Biochemist: The target is a bacterial DUF6935 domain-containing protein, or possibly one domain of it, and the binder is a 68-residue minibinder.

Target: MELVFEKLPKNLQEMMELEYASLAKPEYAPALYLAAVKAYVEDKEAAYEMIRYLQGPREFTGMDKQFLKDRMCDKADYIVESYFKGSTVQNNYTPTLPYTVSLTENPYSYSVEGYVKLFLRSAGADSERPVVVRLKPSTGQWFLWEQSSVLMGIRIPVAKDPWA

Starting design: GEEEEEEAEEKKLQKEYAKKHKKRKNVQVAIVNGYVPVFFQQKGKFKSKLYKSLKEFKAAFAADDDDQ

Structure prediction before any mutation:
Amino acid sequence: MELVFEKLPKNLQEMMELEYASLAKPEYAPALYLAAVKAYVEDKEAAYEMIRYLQGPREFTGMDKQFLKDRMCDKADYIVESYFKGSTVQNNYTPTLPYTVSLTENPYSYSVEGYVKLFLRSAGADSERPVVVRLKPSTGQWFLWEQSSVLMGIRIPVAKDPWA
Amino acid sequence: GEEEEEEAEEKKLQKEYAKKHKKRKNVQVAIVNGYVPVFFQQKGKFKSKLYKSLKEFKAAFAADDDDQ
Repeated sequence: MELVFEKLPKNLQEMMELEYASLAKPEYAPALYLAAVKAYVEDKEAAYEMIRYLQGPREFTGMDKQFLKDRMCDKADYIVESYFKGSTVQNNYTPTLPYTVSLTENPYSYSVEGYVKLFLRSAGADSERPVVVRLKPSTGQWFLWEQSSVLMGIRIPVAKDPWA
Repeated sequence: GEEEEEEAEEKKLQKEYAKKHKKRKNVQVAIVNGYVPVFFQQKGKFKSKLYKSLKEFKAAFAADDDDQ
């Protein structure tokens, strides 16, 4: 499945302008998480607000903030870009516009009631990155339950590789 | 507990919102970490509003004209 962003939202208000912000489908929150992490580069507080919304009932803690800081300290200019269609290690993760996110399922994606496991494709990783969303049954919203893999294991682009 | 009260409040607000704003279709009202996002369709177009608190939502709802 593919989700398209004509423009990446930079804060919660802009995020609300997208139908994806309804969180009505399992793929919406994982795709929006990429935009929130990108927003972190320029405005950490805006990104925190976006991620809190995407996590819903699951508290966004000081440990979550520290994780973002640790993973983004030297990779901020390419992690998120690596997930967009057209990005490669060789082109320094320069995507084809409009920004397009690819997510996949496997036979076990729906095996746990109330949870969905989806996989984000990054040009910088050999294996897809799992993300789990959890259903709030009363509203039909799918909130982020586990997303830490998204920021892990992404190869440096050619421009930053001293052995390139 | 508190979660059941919130869910009951969400359903009530959604019903009242849809009743007041009859031109707004597929109304969804939720409470998310204190925020109150509202989603609907009007004239075939997706629309949204974000209130930063339940108090802000209720004030705006009371001030809105019917059938908007």

Where do they meet?

Structural biologist: The binder's three strands and first helix face target helices around Met16 and Tyr53, plus the strands and loop from Lys136 to Phe143. All structures are computer models, and binding effects are predicted from them rather than measured.

Biochemist: Each mutant is compared with the template, the best design so far. Weaker or stronger: the binder with F46D?

Structural biologist: Far weaker, by prediction. Phe46, on the binder's third strand, rests against target Leu18 and Glu19. With aspartate, no reliable complex emerges, probably because it removes a broad nonpolar surface and puts negative charge beside a glutamate.

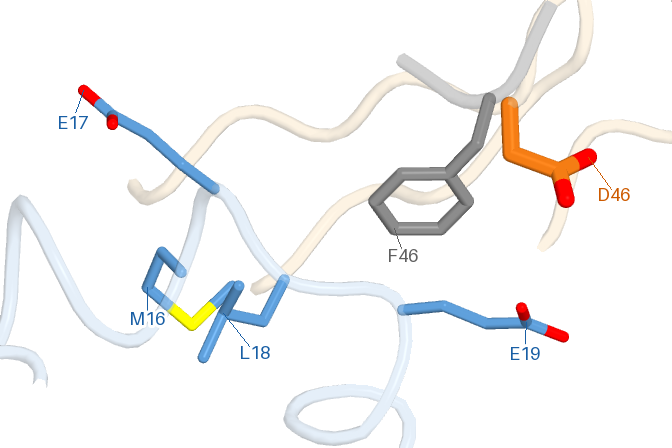
F46D near target Met16, Glu17, Leu18 and Glu19, with the old side chain gray, the new one orange and target residues blue. Each close-up shows one of several predicted models, with close polar atoms joined by dashes; only those that persist from model to model count as bonds in the text.

Biochemist: Does L50I bind more tightly or more loosely than the template?

Structural biologist: Neither; predicted binding is similar. On the third strand, isoleucine covers target Leu12 and Met16 as leucine does, so this hydrophobic patch seems to accept either shape. Binder Gln28 adds a hydrogen bond to target Thr139's backbone, without evident benefit.

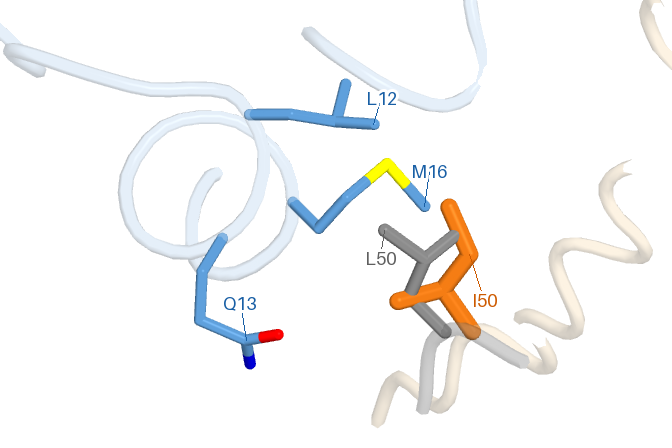
L50I beside target Leu12, Gln13 and Met16.

Biochemist: Is binding preserved with F39Q?

Structural biologist: No, it's predicted to fall sharply. Phe39, on the binder's second strand, lies against target Met16, Ala21 and Ser22. The mutant has no dependable placement, suggesting that a flexible polar amide cannot replace the ring.

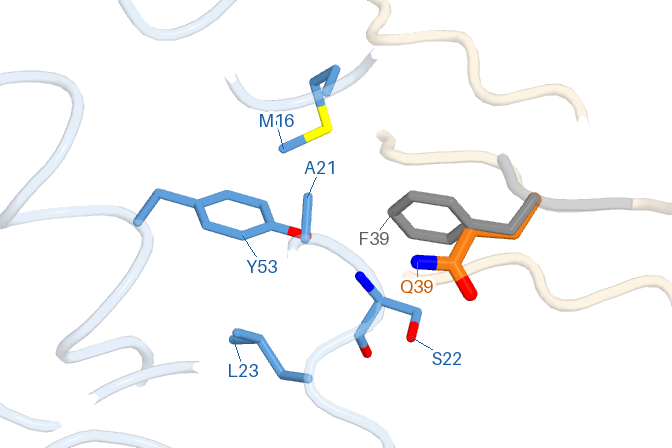
F39Q laid onto the template's pose, with target Met16, Ala21, Ser22, Leu23 and Tyr53.

Biochemist: Weaker or stronger with Q41R?

Structural biologist: Stronger in the model, so this becomes the template. Gln41, on the binder's second strand, has no lasting target contact. Arginine, longer and positively charged, forms a salt bridge with target Glu19, the likely source of the gain.

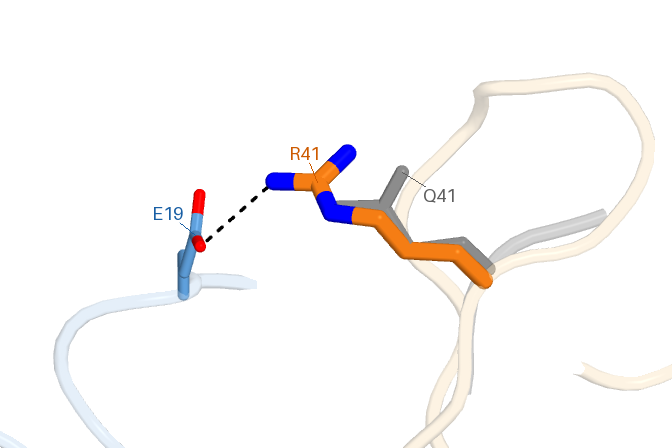
Q41R beside target Glu19.

Biochemist: Is binding tighter or looser with I31V?

Structural biologist: Looser, by prediction. Both side chains, on the first strand, only graze target Lys136. Elsewhere, binder Glu6 loses its salt bridge to Lys136, binder Asn33 stops packing against target Gly56, and binder Gln28 gains a hydrogen bond to target Ser22's backbone. The local contacts don't explain the decline.

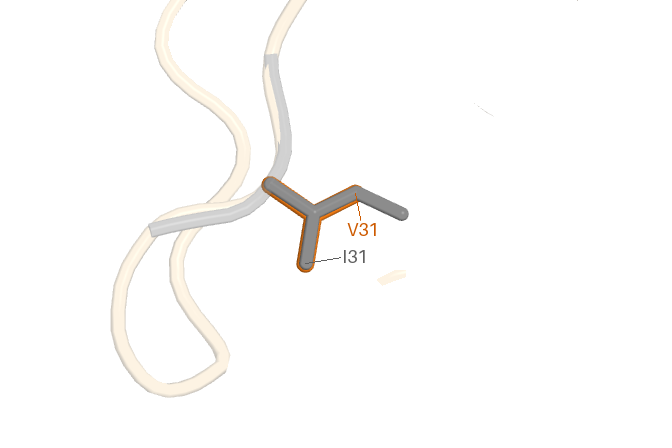
I31V, with no target residue close enough to draw.

Biochemist: Does Q28N preserve binding?

Structural biologist: No, predicted binding is reduced. Gln28, on the binder's first strand, skims target Ser22, Thr139 and Gln141. The shorter asparagine hydrogen-bonds to Thr139's backbone, while binder Glu10 gains a hydrogen bond to target Ser138 and binder Ala30 meets Thr139. These additions leave the loss unexplained.

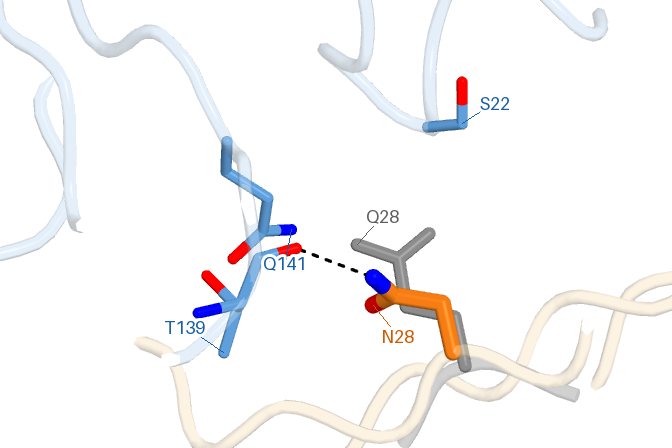
Q28N among target Ser22, Thr139 and Gln141.

Biochemist: Weaker or stronger: L50K?

Structural biologist: Much weaker, as modelled. Leucine's contacts with target Leu12 and Met16 give way to an uncertain complex. Burying lysine's charge against that hydrophobic pair is probably too costly.

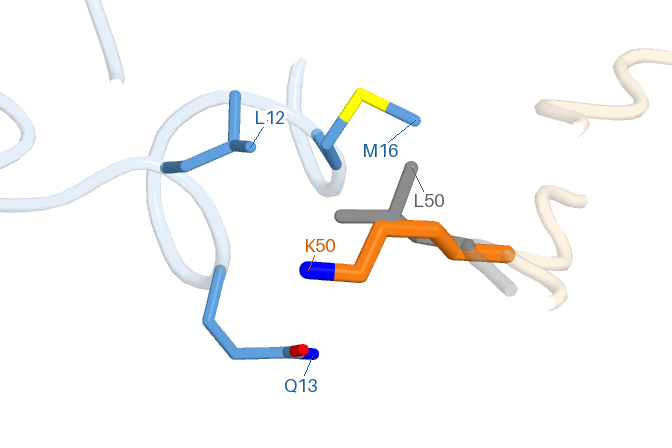
L50K beside target Leu12, Gln13 and Met16.

Biochemist: Does L50F bind more tightly or more loosely?

Structural biologist: More tightly, by prediction, and it joins Q41R in the template. Phenylalanine meets the same target Leu12 and Met16, and its larger ring may cover them more fully. Binder Phe39 leaves Met16, and binder Gln28 gains a hydrogen bond to target Ser22's backbone.

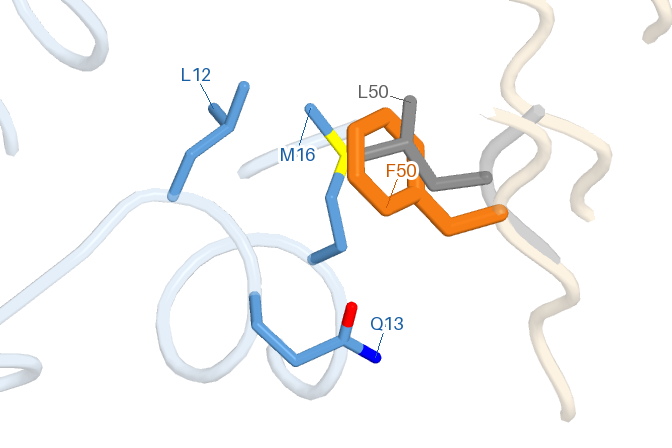
L50F beside target Leu12, Gln13 and Met16.

Biochemist: Is binding preserved with Q28R?

Structural biologist: No, the model shows a large drop. Glutamine's hydrogen bond to target Ser22's backbone is exchanged for one from arginine to target Thr139's backbone. That swap alone explains little; a long, charged side chain may simply fit poorly here.

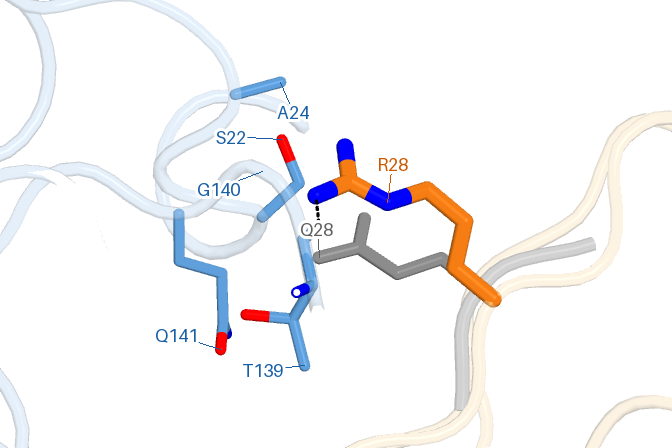
Q28R among target Ser22, Ala24, Thr139, Gly140 and Gln141.

Biochemist: Weaker or stronger with E10Q?

Structural biologist: Neither, by prediction, so the template stays. Glu10, on the binder's first helix, forms a salt bridge with target Lys136; neutral glutamine lies against target Thr139 instead. Either the bridge contributes little or the new contact compensates.

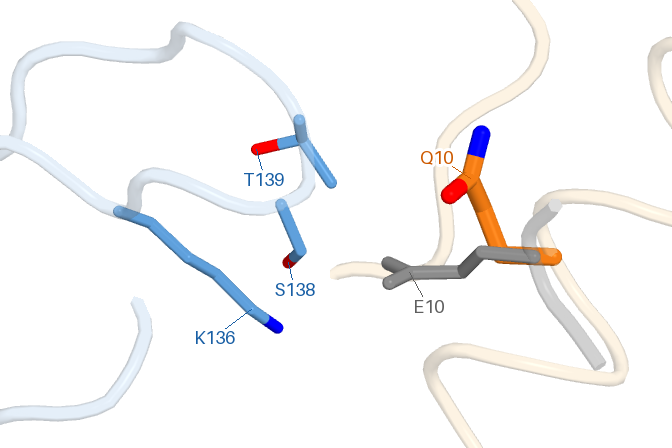
E10Q near target Lys136, Ser138 and Thr139.

Biochemist: Tighter or looser with N33G?

Structural biologist: Looser, the model says. From a binder loop, Asn33 hydrogen-bonds to the backbones of target Arg52 and Gly56 and nestles against Gly56. Glycine keeps no stable contact, so the amide appears to anchor this loop.

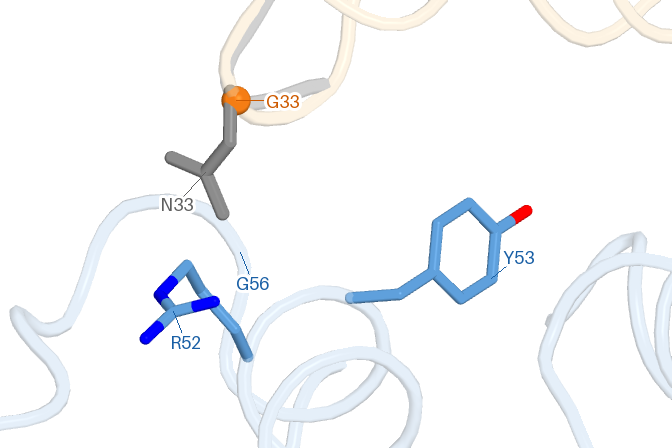
N33G near target Arg52, Tyr53 and Gly56.

Biochemist: Does binding survive F50N?

Structural biologist: It's predicted to weaken. Asparagine still touches target Met16 but loses target Leu12. Binder Pro37 and Phe39 pick up contacts with Met16, yet apparently cannot make up for a small polar residue on this greasy patch.

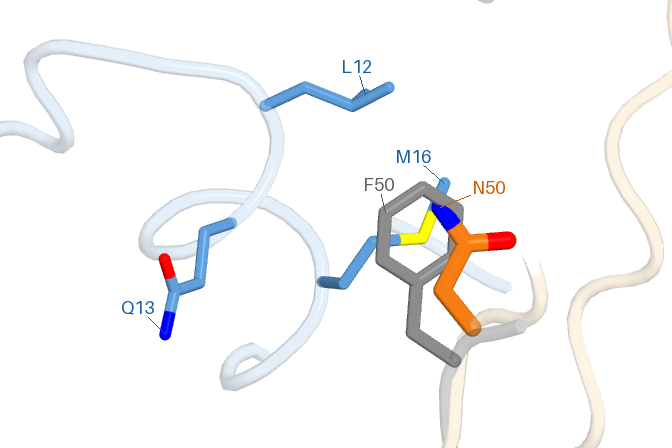
F50N beside target Leu12, Gln13 and Met16.

Biochemist: Weaker or stronger: E6P?

Structural biologist: Neither, as computed. Glu6, in the binder's first helix, pairs with target Lys136, whereas proline has no persistent target contact. That salt bridge looks dispensable, perhaps because water competes well for exposed charges.

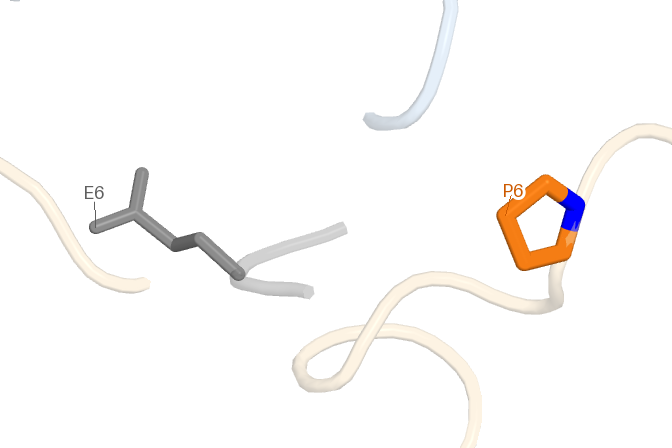
E6P with the template binder laid onto the new pose, and no target residue close enough to draw.

Biochemist: Does Q28L bind more tightly or more loosely?

Structural biologist: More tightly in the prediction, so the template now carries Q28L/Q41R/L50F. Leucine gives up the hydrogen bond to target Ser22's backbone and packs against target Thr139 and Gln141. Binder Asn33 also settles against target Arg52, while binder Glu6 loses its bridge to target Lys136. Given the asparagine and arginine results, nonpolar packing seems to suit this position best: even polar neighbors offer carbon surfaces.

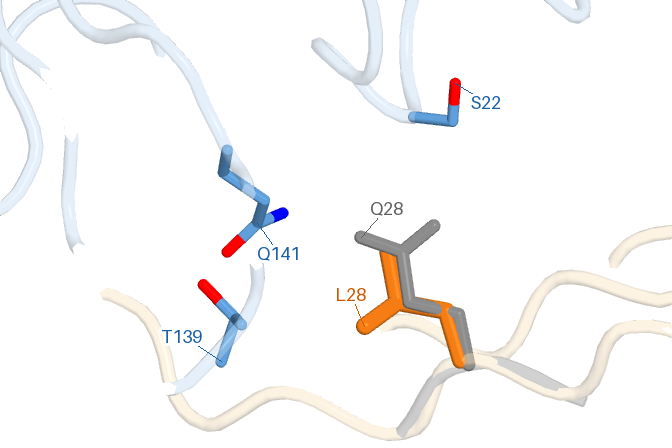
Q28L among target Ser22, Thr139 and Gln141.

Biochemist: Is binding preserved with V32T?

Structural biologist: No, it's expected to decline. Val32, on the binder's first strand, sits against target Tyr53 and Phe143. Threonine keeps both contacts but replaces a methyl with a hydroxyl, which probably suits those rings less. Binder Asn33 stops packing against target Arg52, and binder Pro37 reaches target Met16.

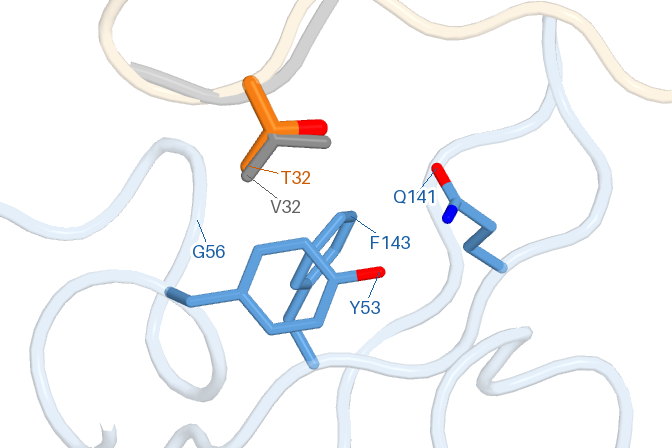
V32T near target Tyr53, Gly56, Gln141 and Phe143.

Biochemist: Weaker or stronger with V32F?

Structural biologist: Weaker, by prediction. The ring keeps target Tyr53 and reaches Leu12 and Arg52, but leaves Phe143. Binder Leu28 gains target Ser22, and binder Pro37 and Phe39 gain target Met16. However, binder Asn33 loses both backbone hydrogen bonds and its Arg52 packing, so the extra bulk seems to displace that anchor.

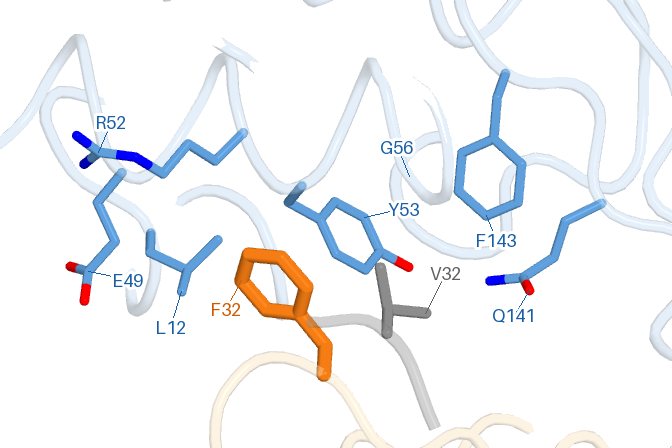
V32F near target Leu12, Glu49, Arg52, Tyr53, Gly56, Gln141 and Phe143.

Biochemist: Tighter or looser with K11E?

Structural biologist: Neither; modelled binding is about equal. Lys11, on the binder's first helix, leans on target Ser138, while glutamate has no regular partner. Tolerating a charge reversal suggests this contact matters little.

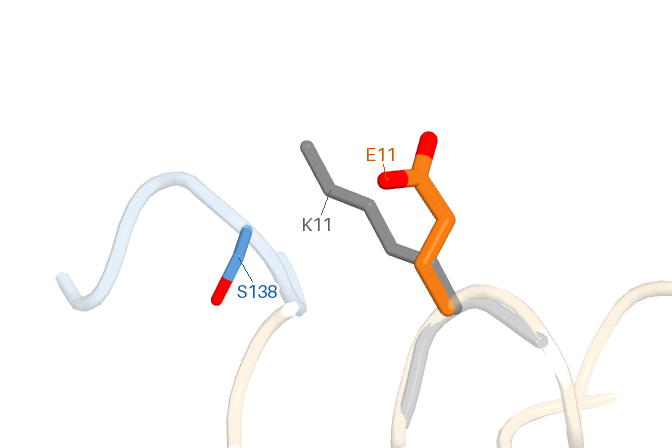
K11E beside target Ser138.

Biochemist: Does K52R preserve binding?

Structural biologist: Yes, essentially, by prediction, and the template stays. The binder's loop residue Lys52 has no sustained target contact. Arginine forms a salt bridge with target Glu49, but binder Tyr35 stops packing against that glutamate, so the changes may cancel.

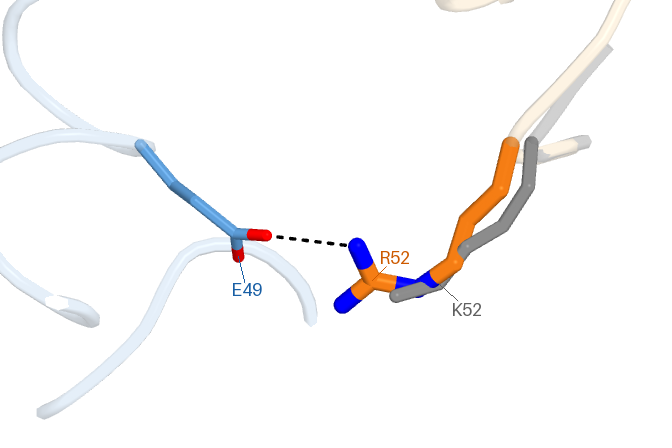
K52R beside target Glu49.

Biochemist: Which design comes out best overall?

Structural biologist: Q28L/Q41R/L50F, with a confidently modelled interface and far better predicted binding than the start.

Final design: GEEEEEEAEEKKLQKEYAKKHKKRKNVLVAIVNGYVPVFFRQKGKFKSKFYKSLKEFKAAFAADDDDQ

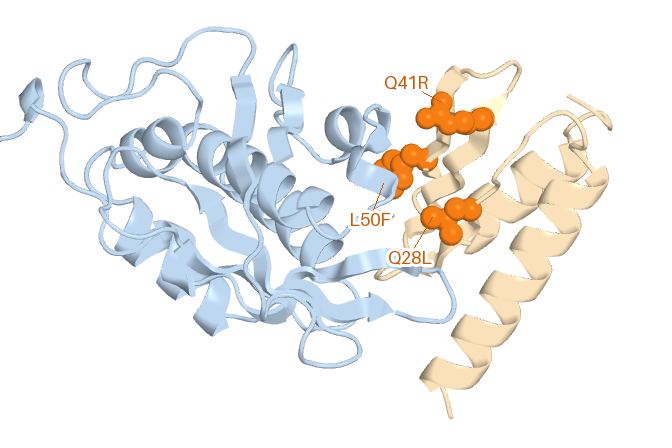
The final complex, with the target pale blue, the binder pale orange and side chains that differ from the start as orange spheres.

Biochemist: What does this target want from a binder?

Structural biologist: The predictions favor nonpolar side chains along the binder's strands: Phe39 on target Ala21 and Ser22, Phe46 on target Leu18 and Glu19, Phe50 on target Leu12 and Met16, and Leu28 on target Thr139 and Gln141. Binder position 32 prefers compact, nonpolar valine against target Tyr53 and Phe143, and position 31 prefers isoleucine to valine.

The favored polar contacts are binder Asn33 with the backbones of target Arg52 and Gly56, and binder Arg41 with target Glu19. Binder Tyr35, Pro37 and Ser48 also line the interface but are untested. Binder positions 6, 10, 11 and 52 each tolerate the single edit tried.

The models argue against polar or charged replacements at binder positions 39, 46 and 50, asparagine or arginine at 28, a hydroxyl or bulky ring at 32, and glycine at 33.